# Shaping a nanobody against an Acidilobus cofactor biosynthesis protein

The target is a dinitrogenase iron-molybdenum cofactor biosynthesis domain-containing protein from Acidilobus. The site combines a loop, a strand and a helix, and the binder is a 120-residue nanobody.

Target sequence: MRIAIFYGGQDFALQPLSRAEVLGIIDEEQKVVEQYENPAPEMGSQAAIEGLIELGAKAVIVRDDTLSQSEYKALKGQVKFMPTQLGNLYDVLEHLEEVKQGAKDQLEGLEQGESAQQES

Starting nanobody: QVQLVESGGGLVQAGGSLRLSCAASGSTFTFDVMGWYRQAPGKQREVVATSTSGGGTKYADSVKGRFTISRDNDKNTVDLQMNNLKPEDTADYYCRAFRLDSDSGYAGYWGQGTQVTVSS

Predicted structure:
Amino acid sequence: MRIAIFYGGQDFALQPLSRAEVLGIIDEEQKVVEQYENPAPEMGSQAAIEGLIELGAKAVIVRDDTLSQSEYKALKGQVKFMPTQLGNLYDVLEHLEEVKQGAKDQLEGLEQGESAQQES
Amino acid sequence: QVQLVESGGGLVQAGGSLRLSCAASGSTFTFDVMGWYRQAPGKQREVVATSTSGGGTKYADSVKGRFTISRDNDKNTVDLQMNNLKPEDTADYYCRAFRLDSDSGYAGYWGQGTQVTVSS
Repeated sequence: MRIAIFYGGQDFALQPLSRAEVLGIIDEEQKVVEQYENPAPEMGSQAAIEGLIELGAKAVIVRDDTLSQSEYKALKGQVKFMPTQLGNLYDVLEHLEEVKQGAKDQLEGLEQGESAQQES
Repeated sequence: QVQLVESGGGLVQAGGSLRLSCAASGSTFTFDVMGWYRQAPGKQREVVATSTSGGGTKYADSVKGRFTISRDNDKNTVDLQMNNLKPEDTADYYCRAFRLDSDSGYAGYWGQGTQVTVSS
């Protein structure tokens, strides 16, 4: 499985999709991480979303701050989401099987973050 | 074959100081991240401090201002200077190293640990 992850190039700290320096692709079968310059800071989030899909990612590792609502909507239905509280690439790699077990099709927090009119 | 060996642990009175050292052998490369973790009896292993090859450092909130991490990339060593030690710092201390190779390989390593006991 190929899994997208966004992080800083020096400390490998997980960063939001819109601002991360690196778009990483974890290839589990080869036990490698392909590193790409993330296009989002200069070209916008859609470029990173199209990029990770074109690179064959089937999942994205996410923290609470990784995706905006619009980024989530663009990815929903195309990738699974792997939530984590881990803070960096090397912790994610060490615990990857546990992170994968949390894979889901939607993120409830981002579903509820849209302006749904409350009836009352 | 990469091996991490810790030294410098021992028994010390509260308020005292210790310096832990970790040496990596069997490698011809610089690690991207080296760091110190600890595990007290009955608790989960936790990060204490990390250092990147570029000189960046990060500390757990519980040790900020008391502990200082330093590394020597030429010797492949990482040290932890621990000042104003408290009984709560009692734990096994583990060295960790991580490398992400430019050819997309990655590896993580742990030392065997050194015991630190802080008496009140």

Numbering runs sequentially along each chain and follows no antibody scheme. On the target, the loop spans Gln10 to Ala13, the strand Lys31 to Gln35, and the helical patch Leu89 to Glu94. The nanobody's variable loops are CDR1, CDR2 and CDR3. All structures and binding effects here are computed, and confirming them would take experiments.

Every mutation is in the binder. Each variant is built on and compared with the parent sequence, meaning the best design up to that point.

## Around the target's aromatic side chains

What does p.Val33Leu, a small enlargement in CDR1, do? Predicted affinity falls sharply. The binder's Val33 rests against target Phe12 and Tyr90, whereas the leucine variant cannot be placed reliably on the target. Leucine is longer and branches farther from the backbone, so it may fit this space poorly despite being hydrophobic too.

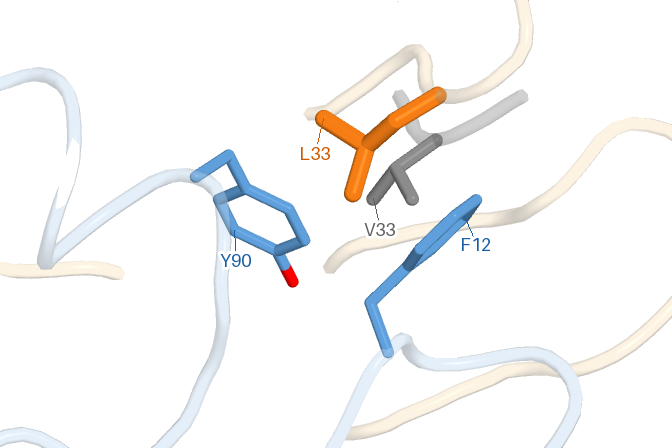
The p.Val33Leu mutation is shown with the old side chain in gray, the new one in orange, and target Phe12 and Tyr90 in blue. Throughout, dashed lines are the polar contacts of just the one model drawn; the text goes by what most predictions agree on, which may be fewer bonds.

How does p.Gly56Val fare in CDR2? It is predicted to be advantageous and enters the parent sequence. Glycine has no consistent contact, while valine reaches target Gln10 and Asp11. Even polar residues have carbon atoms to pack against, and covering them probably extends the interface.

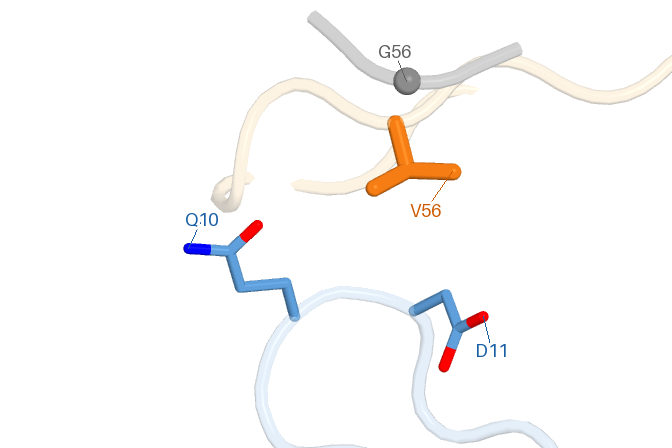
The p.Gly56Val mutation appears beside target Gln10 and Asp11.

What follows from p.Gly105Lys in CDR3? Predicted affinity rises, and the lysine is kept. Glycine grazes target Lys31 and Val32, and lysine only brushes Val32, so the contacts do not explain the gain.

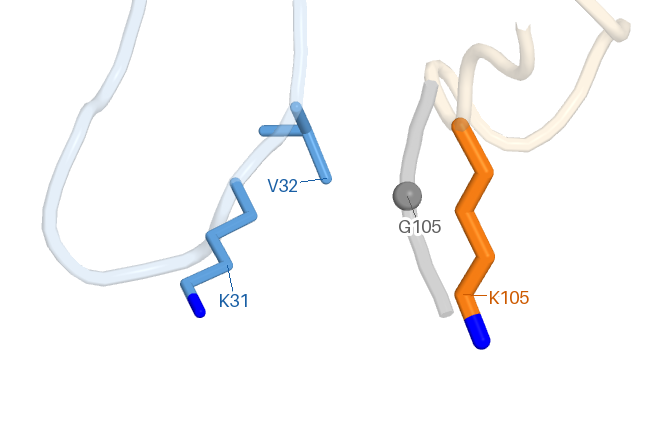
Target Lys31 and Val32 are drawn with p.Gly105Lys.

What is the effect of p.Asp32Gly in CDR1? The variant is far inferior by the score. Binder Asp32 lies against target Phe12, and with glycine no dependable arrangement emerges. Removing the side chain may both cost that packing and loosen the loop.

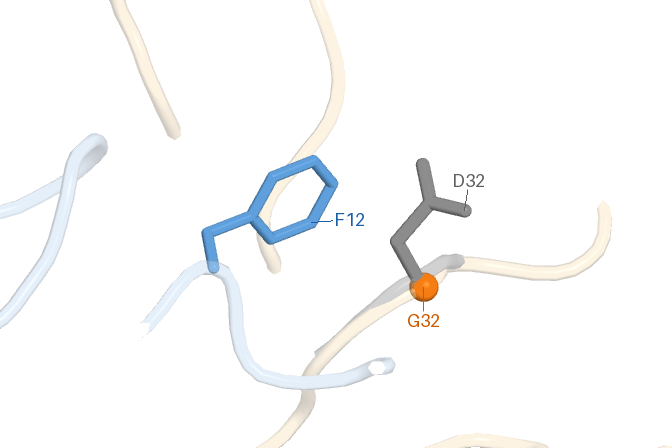
The p.Asp32Gly variant is overlaid on the parent's pose, with target Phe12.

How does the design respond to p.Phe98Leu in CDR3? This is predicted to be severely damaging. The binder's ring touches target Phe12, Tyr90 and Leu93, bridging loop and helix, while the leucine variant's placement is uncertain. A smaller side chain without a flat face plausibly cannot cover the same patch.

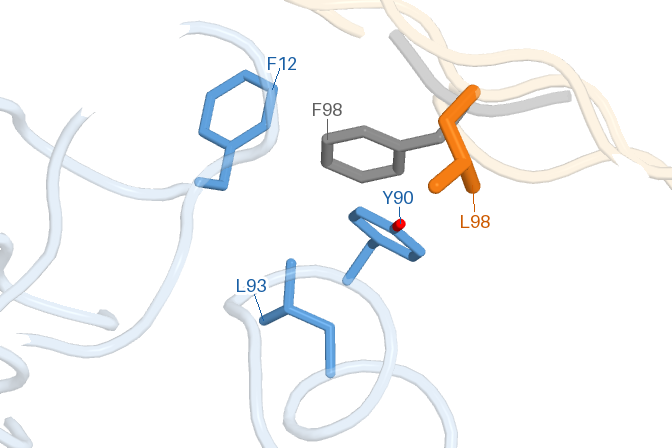
The p.Phe98Leu variant is overlaid on the parent's pose, with target Phe12, Tyr90 and Leu93.

## The target's helix and strand

What happens with p.Ser53Asn + p.Arg96Lys + p.Ser104Leu, spanning CDR2 and CDR3? Predicted affinity falls steeply, and the model finds no convincing complex. In the parent, Ser53 has no regular partner. Arg96 packs against target Tyr90, hydrogen-bonds to its backbone, and forms salt bridges with target Asp91 and Glu94. Ser104 touches target Val32 and shares a backbone hydrogen bond with target Val33. Lysine might bridge the two acids less well, or leucine might crowd the strand, but the effects cannot be separated.

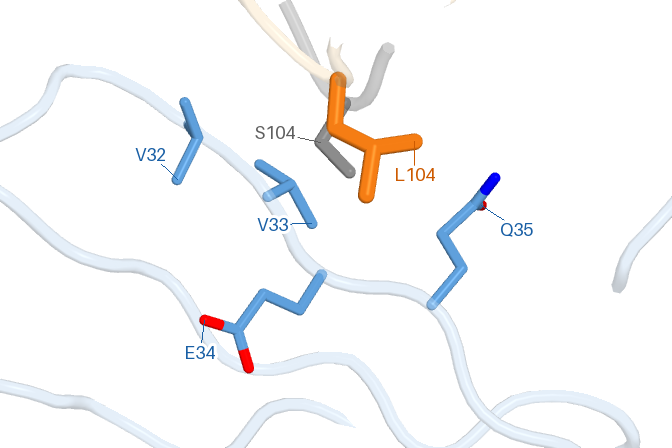
The p.Ser104Leu mutation is shown along target Val32, Val33, Glu34 and Gln35.

And p.Thr52Leu + p.Arg96Ile + p.Tyr106Asp, in the same two loops? This variant is far inferior by the score and has no trustworthy pose. Leucine lacks the hydroxyl of binder Thr52, a residue that hydrogen-bonds to target Gln10, and isoleucine cannot form the salt bridges of Arg96. Aspartate puts a charge where binder Tyr106 covers target Lys31, Val32, Val33 and Leu93. Any of the three could contribute.

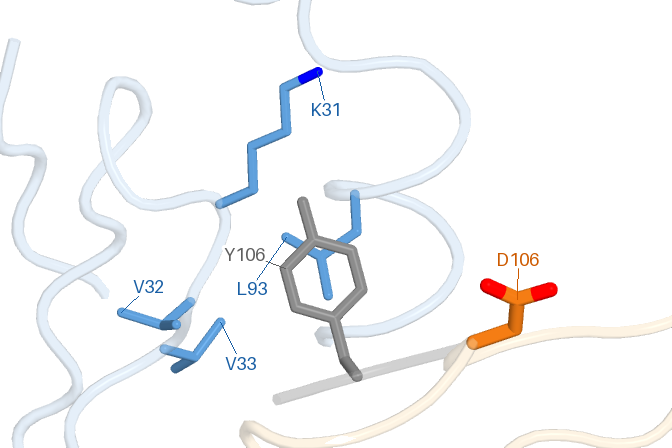
The p.Tyr106Asp mutation is overlaid on the parent's pose, with target Lys31, Val32, Val33 and Leu93.

## The CDR2 side of the interface

What does p.Lys58Thr do in CDR2? Predicted affinity falls. Lysine forms a salt bridge with target Asp11, whereas threonine makes no lasting contact, and binder Thr52 also loses its packing against Asp11. A new hydrogen bond from binder Tyr37 to target Asp91 apparently does not compensate.

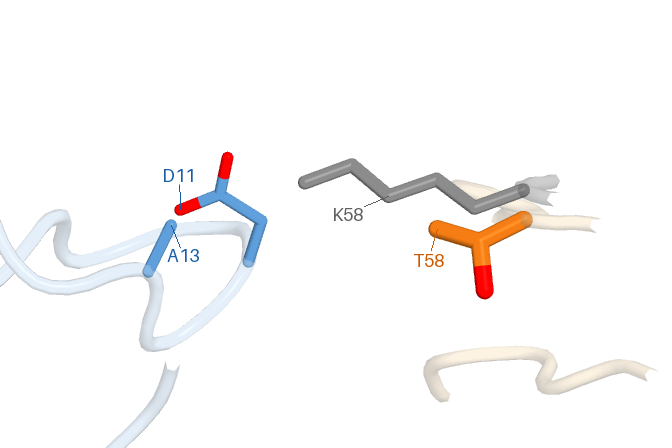
Target Asp11 and Ala13 are drawn with p.Lys58Thr.

How does p.Thr50Gly, also in CDR2, compare with the parent sequence? It is predicted to be strongly damaging. Threonine only skims target Tyr90 and glycine has no steady contact, a difference too small to explain the result. The threonine may instead support the binder's own shape.

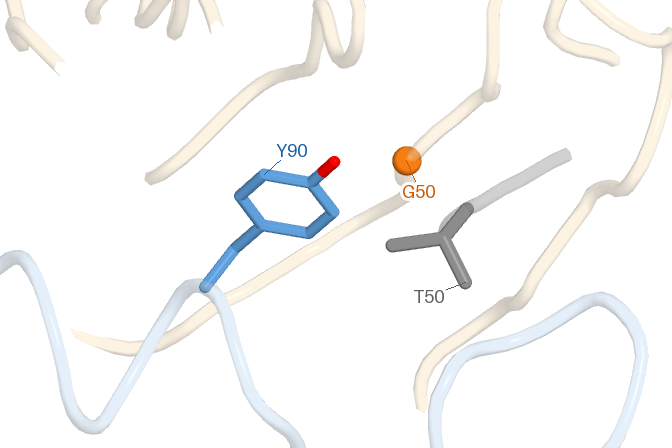
The p.Thr50Gly mutation appears near target Tyr90.

What comes of p.Thr52Tyr + p.Arg99Tyr + p.Leu100Val, across CDR2 and CDR3? The variant is superior by the score, and all three mutations carry forward. Binder Tyr52 gives up threonine's contacts with target Gln10, keeps Asp11, and reaches Phe12 and Tyr90, hydrogen-bonding to the latter. Position 99 has no stable target contact before or after. Val100 retains target Val33 but loses leucine's contacts with Phe12 and Gln35, and binder Phe98 also leaves target Phe12. The new ring at 52 may take over the covering of Phe12, although no variant isolates its contribution.

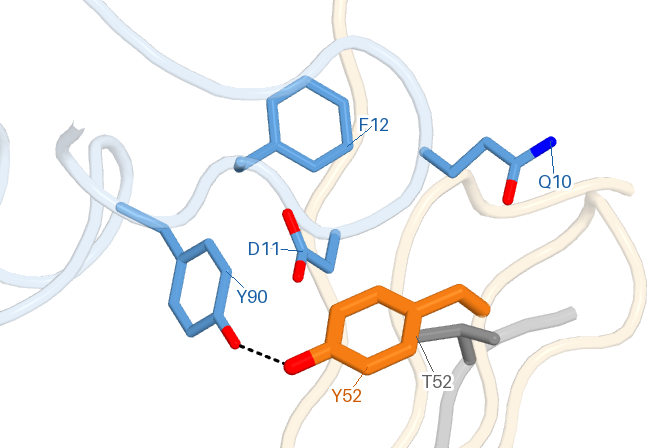
The p.Thr52Tyr mutation is shown among target Gln10, Asp11, Phe12 and Tyr90.

## CDR3 along the strand and helix

What does adding a methyl group through p.Ser104Thr do? Predicted affinity falls a long way. Binder Ser104 now nestles against target Val32 and Glu34 while its backbone bonds to target Val33; the threonine variant has no reliable placement. Backbone pairing needs a close approach, which extra bulk may obstruct. That reading also fits the earlier variant containing leucine here.

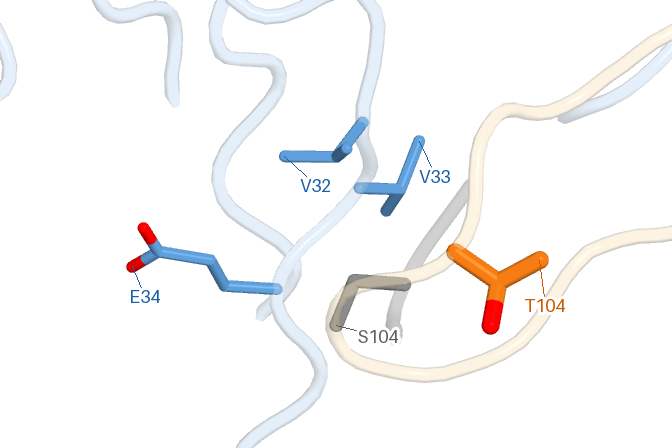
Target Val32, Val33 and Glu34 are drawn with p.Ser104Thr.

How does p.Tyr106Arg fare two residues along? It is far inferior by the score. The tyrosine lies across target Lys31, Val32, Val33 and Leu93, and with arginine the complex is poorly defined. This largely nonpolar surface probably suits a ring better than a flexible, charged side chain.

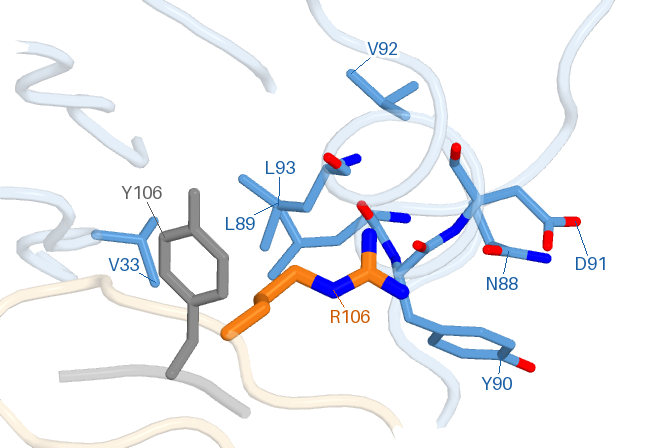
The p.Tyr106Arg variant is overlaid on the parent's pose, with target Val33 and Asn88 through Leu93.

What about p.Lys58His + p.Arg96Leu + p.Val100Ile, in CDR2 and CDR3? Together they are predicted to be highly damaging. Binder His58 still touches target Asp11 and Leu96 still touches target Tyr90, but the salt bridges to Asp11, Asp91 and Glu94 disappear. Ile100 trades valine's packing on target Val33 for glancing contacts with Phe12, Val33, Gln35 and Leu89. Elsewhere, binder Tyr37 gains a hydrogen bond to target Asp91, and Lys105 settles against target Val32. Lost charge pairing is a plausible cause, though no single mutation can be blamed.

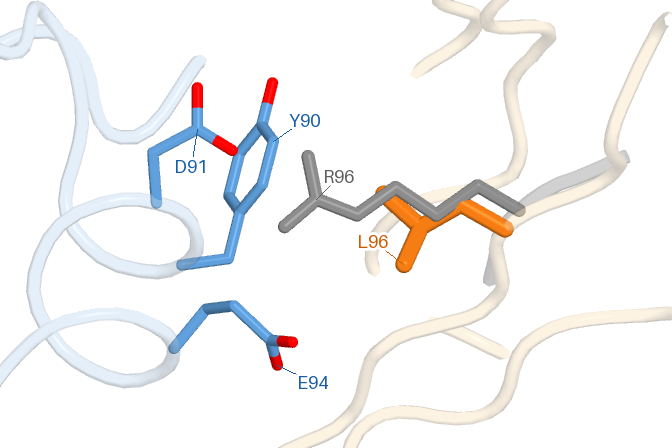
The p.Arg96Leu mutation appears with target Tyr90, Asp91 and Glu94.

What does an acidic side chain do in p.Tyr106Glu? Predicted affinity falls heavily. The binder adopts a different pose, in which glutamate keeps none of tyrosine's strand and helix contacts. Since either charge fares badly here, losing the ring's packing seems a likelier cause than the sign of the charge.

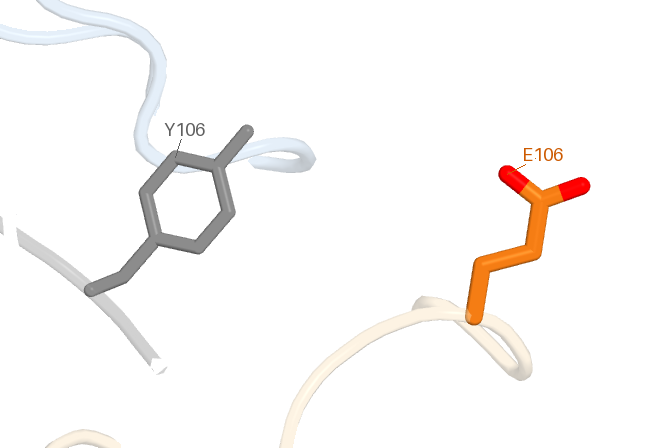
For p.Tyr106Glu, the parent binder is overlaid on the variant's pose, with no target residue near enough to draw.

## CDR1 and the target's loop

How do the smaller side chains of p.Asp32Ser + p.Val33Ala + p.Lys58Ala perform in CDR1 and CDR2? The variant is far inferior by the score, and its position on the target is unresolved. In the parent, binder Asp32 and Val33 both meet target Phe12, Val33 also meets Tyr90, and Lys58 pairs with target Asp11. Trimming all three presumably sacrifices packing and charge attraction in unknown proportions.

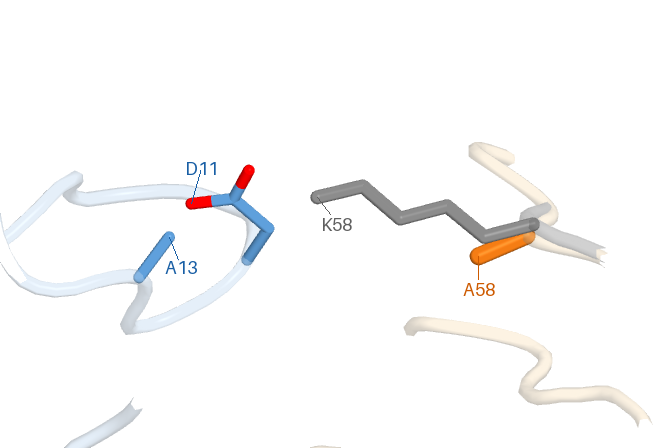
The p.Lys58Ala mutation is overlaid on the parent's pose, with target Asp11 and Ala13.

What does p.Val33Leu do in the current parent sequence? It is again predicted to be severely damaging. Valine still sits against target Phe12 and Tyr90, and leucine again yields no credible pose. The apparent need for valine's shape persists despite the changes elsewhere.

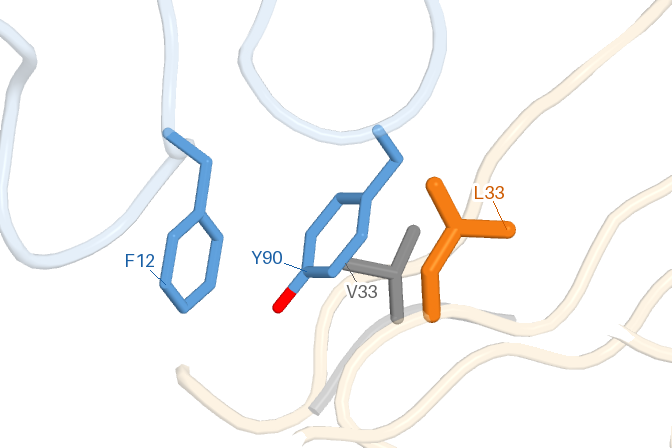
Target Phe12 and Tyr90 are drawn with p.Val33Leu.

## The whole interface

The best design carries p.Thr52Tyr + p.Gly56Val + p.Arg99Tyr + p.Leu100Val + p.Gly105Lys. It is far superior to the start by the score, and its interface is predicted with confidence.

Final nanobody: QVQLVESGGGLVQAGGSLRLSCAASGSTFTFDVMGWYRQAPGKQREVVATSYSGGVTKYADSVKGRFTISRDNDKNTVDLQMNNLKPEDTADYYCRAFYVDSDSKYAGYWGQGTQVTVSS

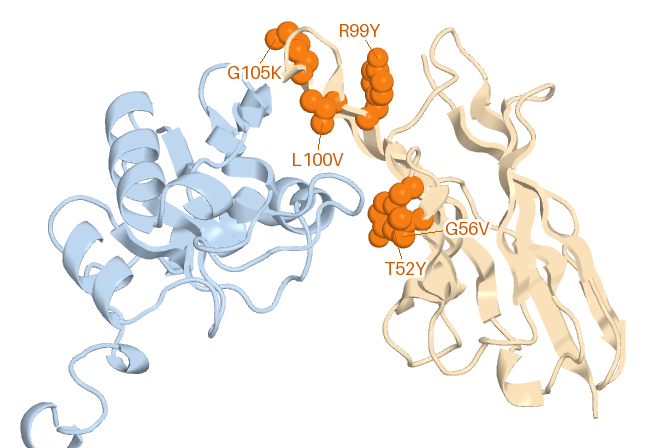
The final complex shows the target in pale blue, the binder in pale orange, and side chains that differ from the start as orange spheres.

The predictions favor a binder that covers this target's nonpolar surface with closely fitting side chains. Binder Asp32 and a compact Val33 meet target Phe12, aromatic Phe98 rests on target Leu89, Tyr90 and Leu93, and Tyr106 spans strand and helix. Binder Tyr52 links target Phe12 and Tyr90, though it is supported only together with Tyr99 and Val100.

Around that center, they favor long, positive side chains facing the target's acids: Lys58 for Asp11 and, on evidence from combined mutations, Arg96 for Asp91 and Glu94. A small Ser104 suits backbone pairing with the target strand, and Val56 adds packing against target Gln10. Binder Thr50 and Lys105 are preferred to glycine for reasons the contacts leave open, while framework Trp110 hydrogen-bonds to target Glu94 and remains untested.

The predictions argue against extra bulk at binder positions 33 and 104, glycine at 32 or 50, leucine in place of the ring at 98, either charge at 106, and giving up the salt bridges.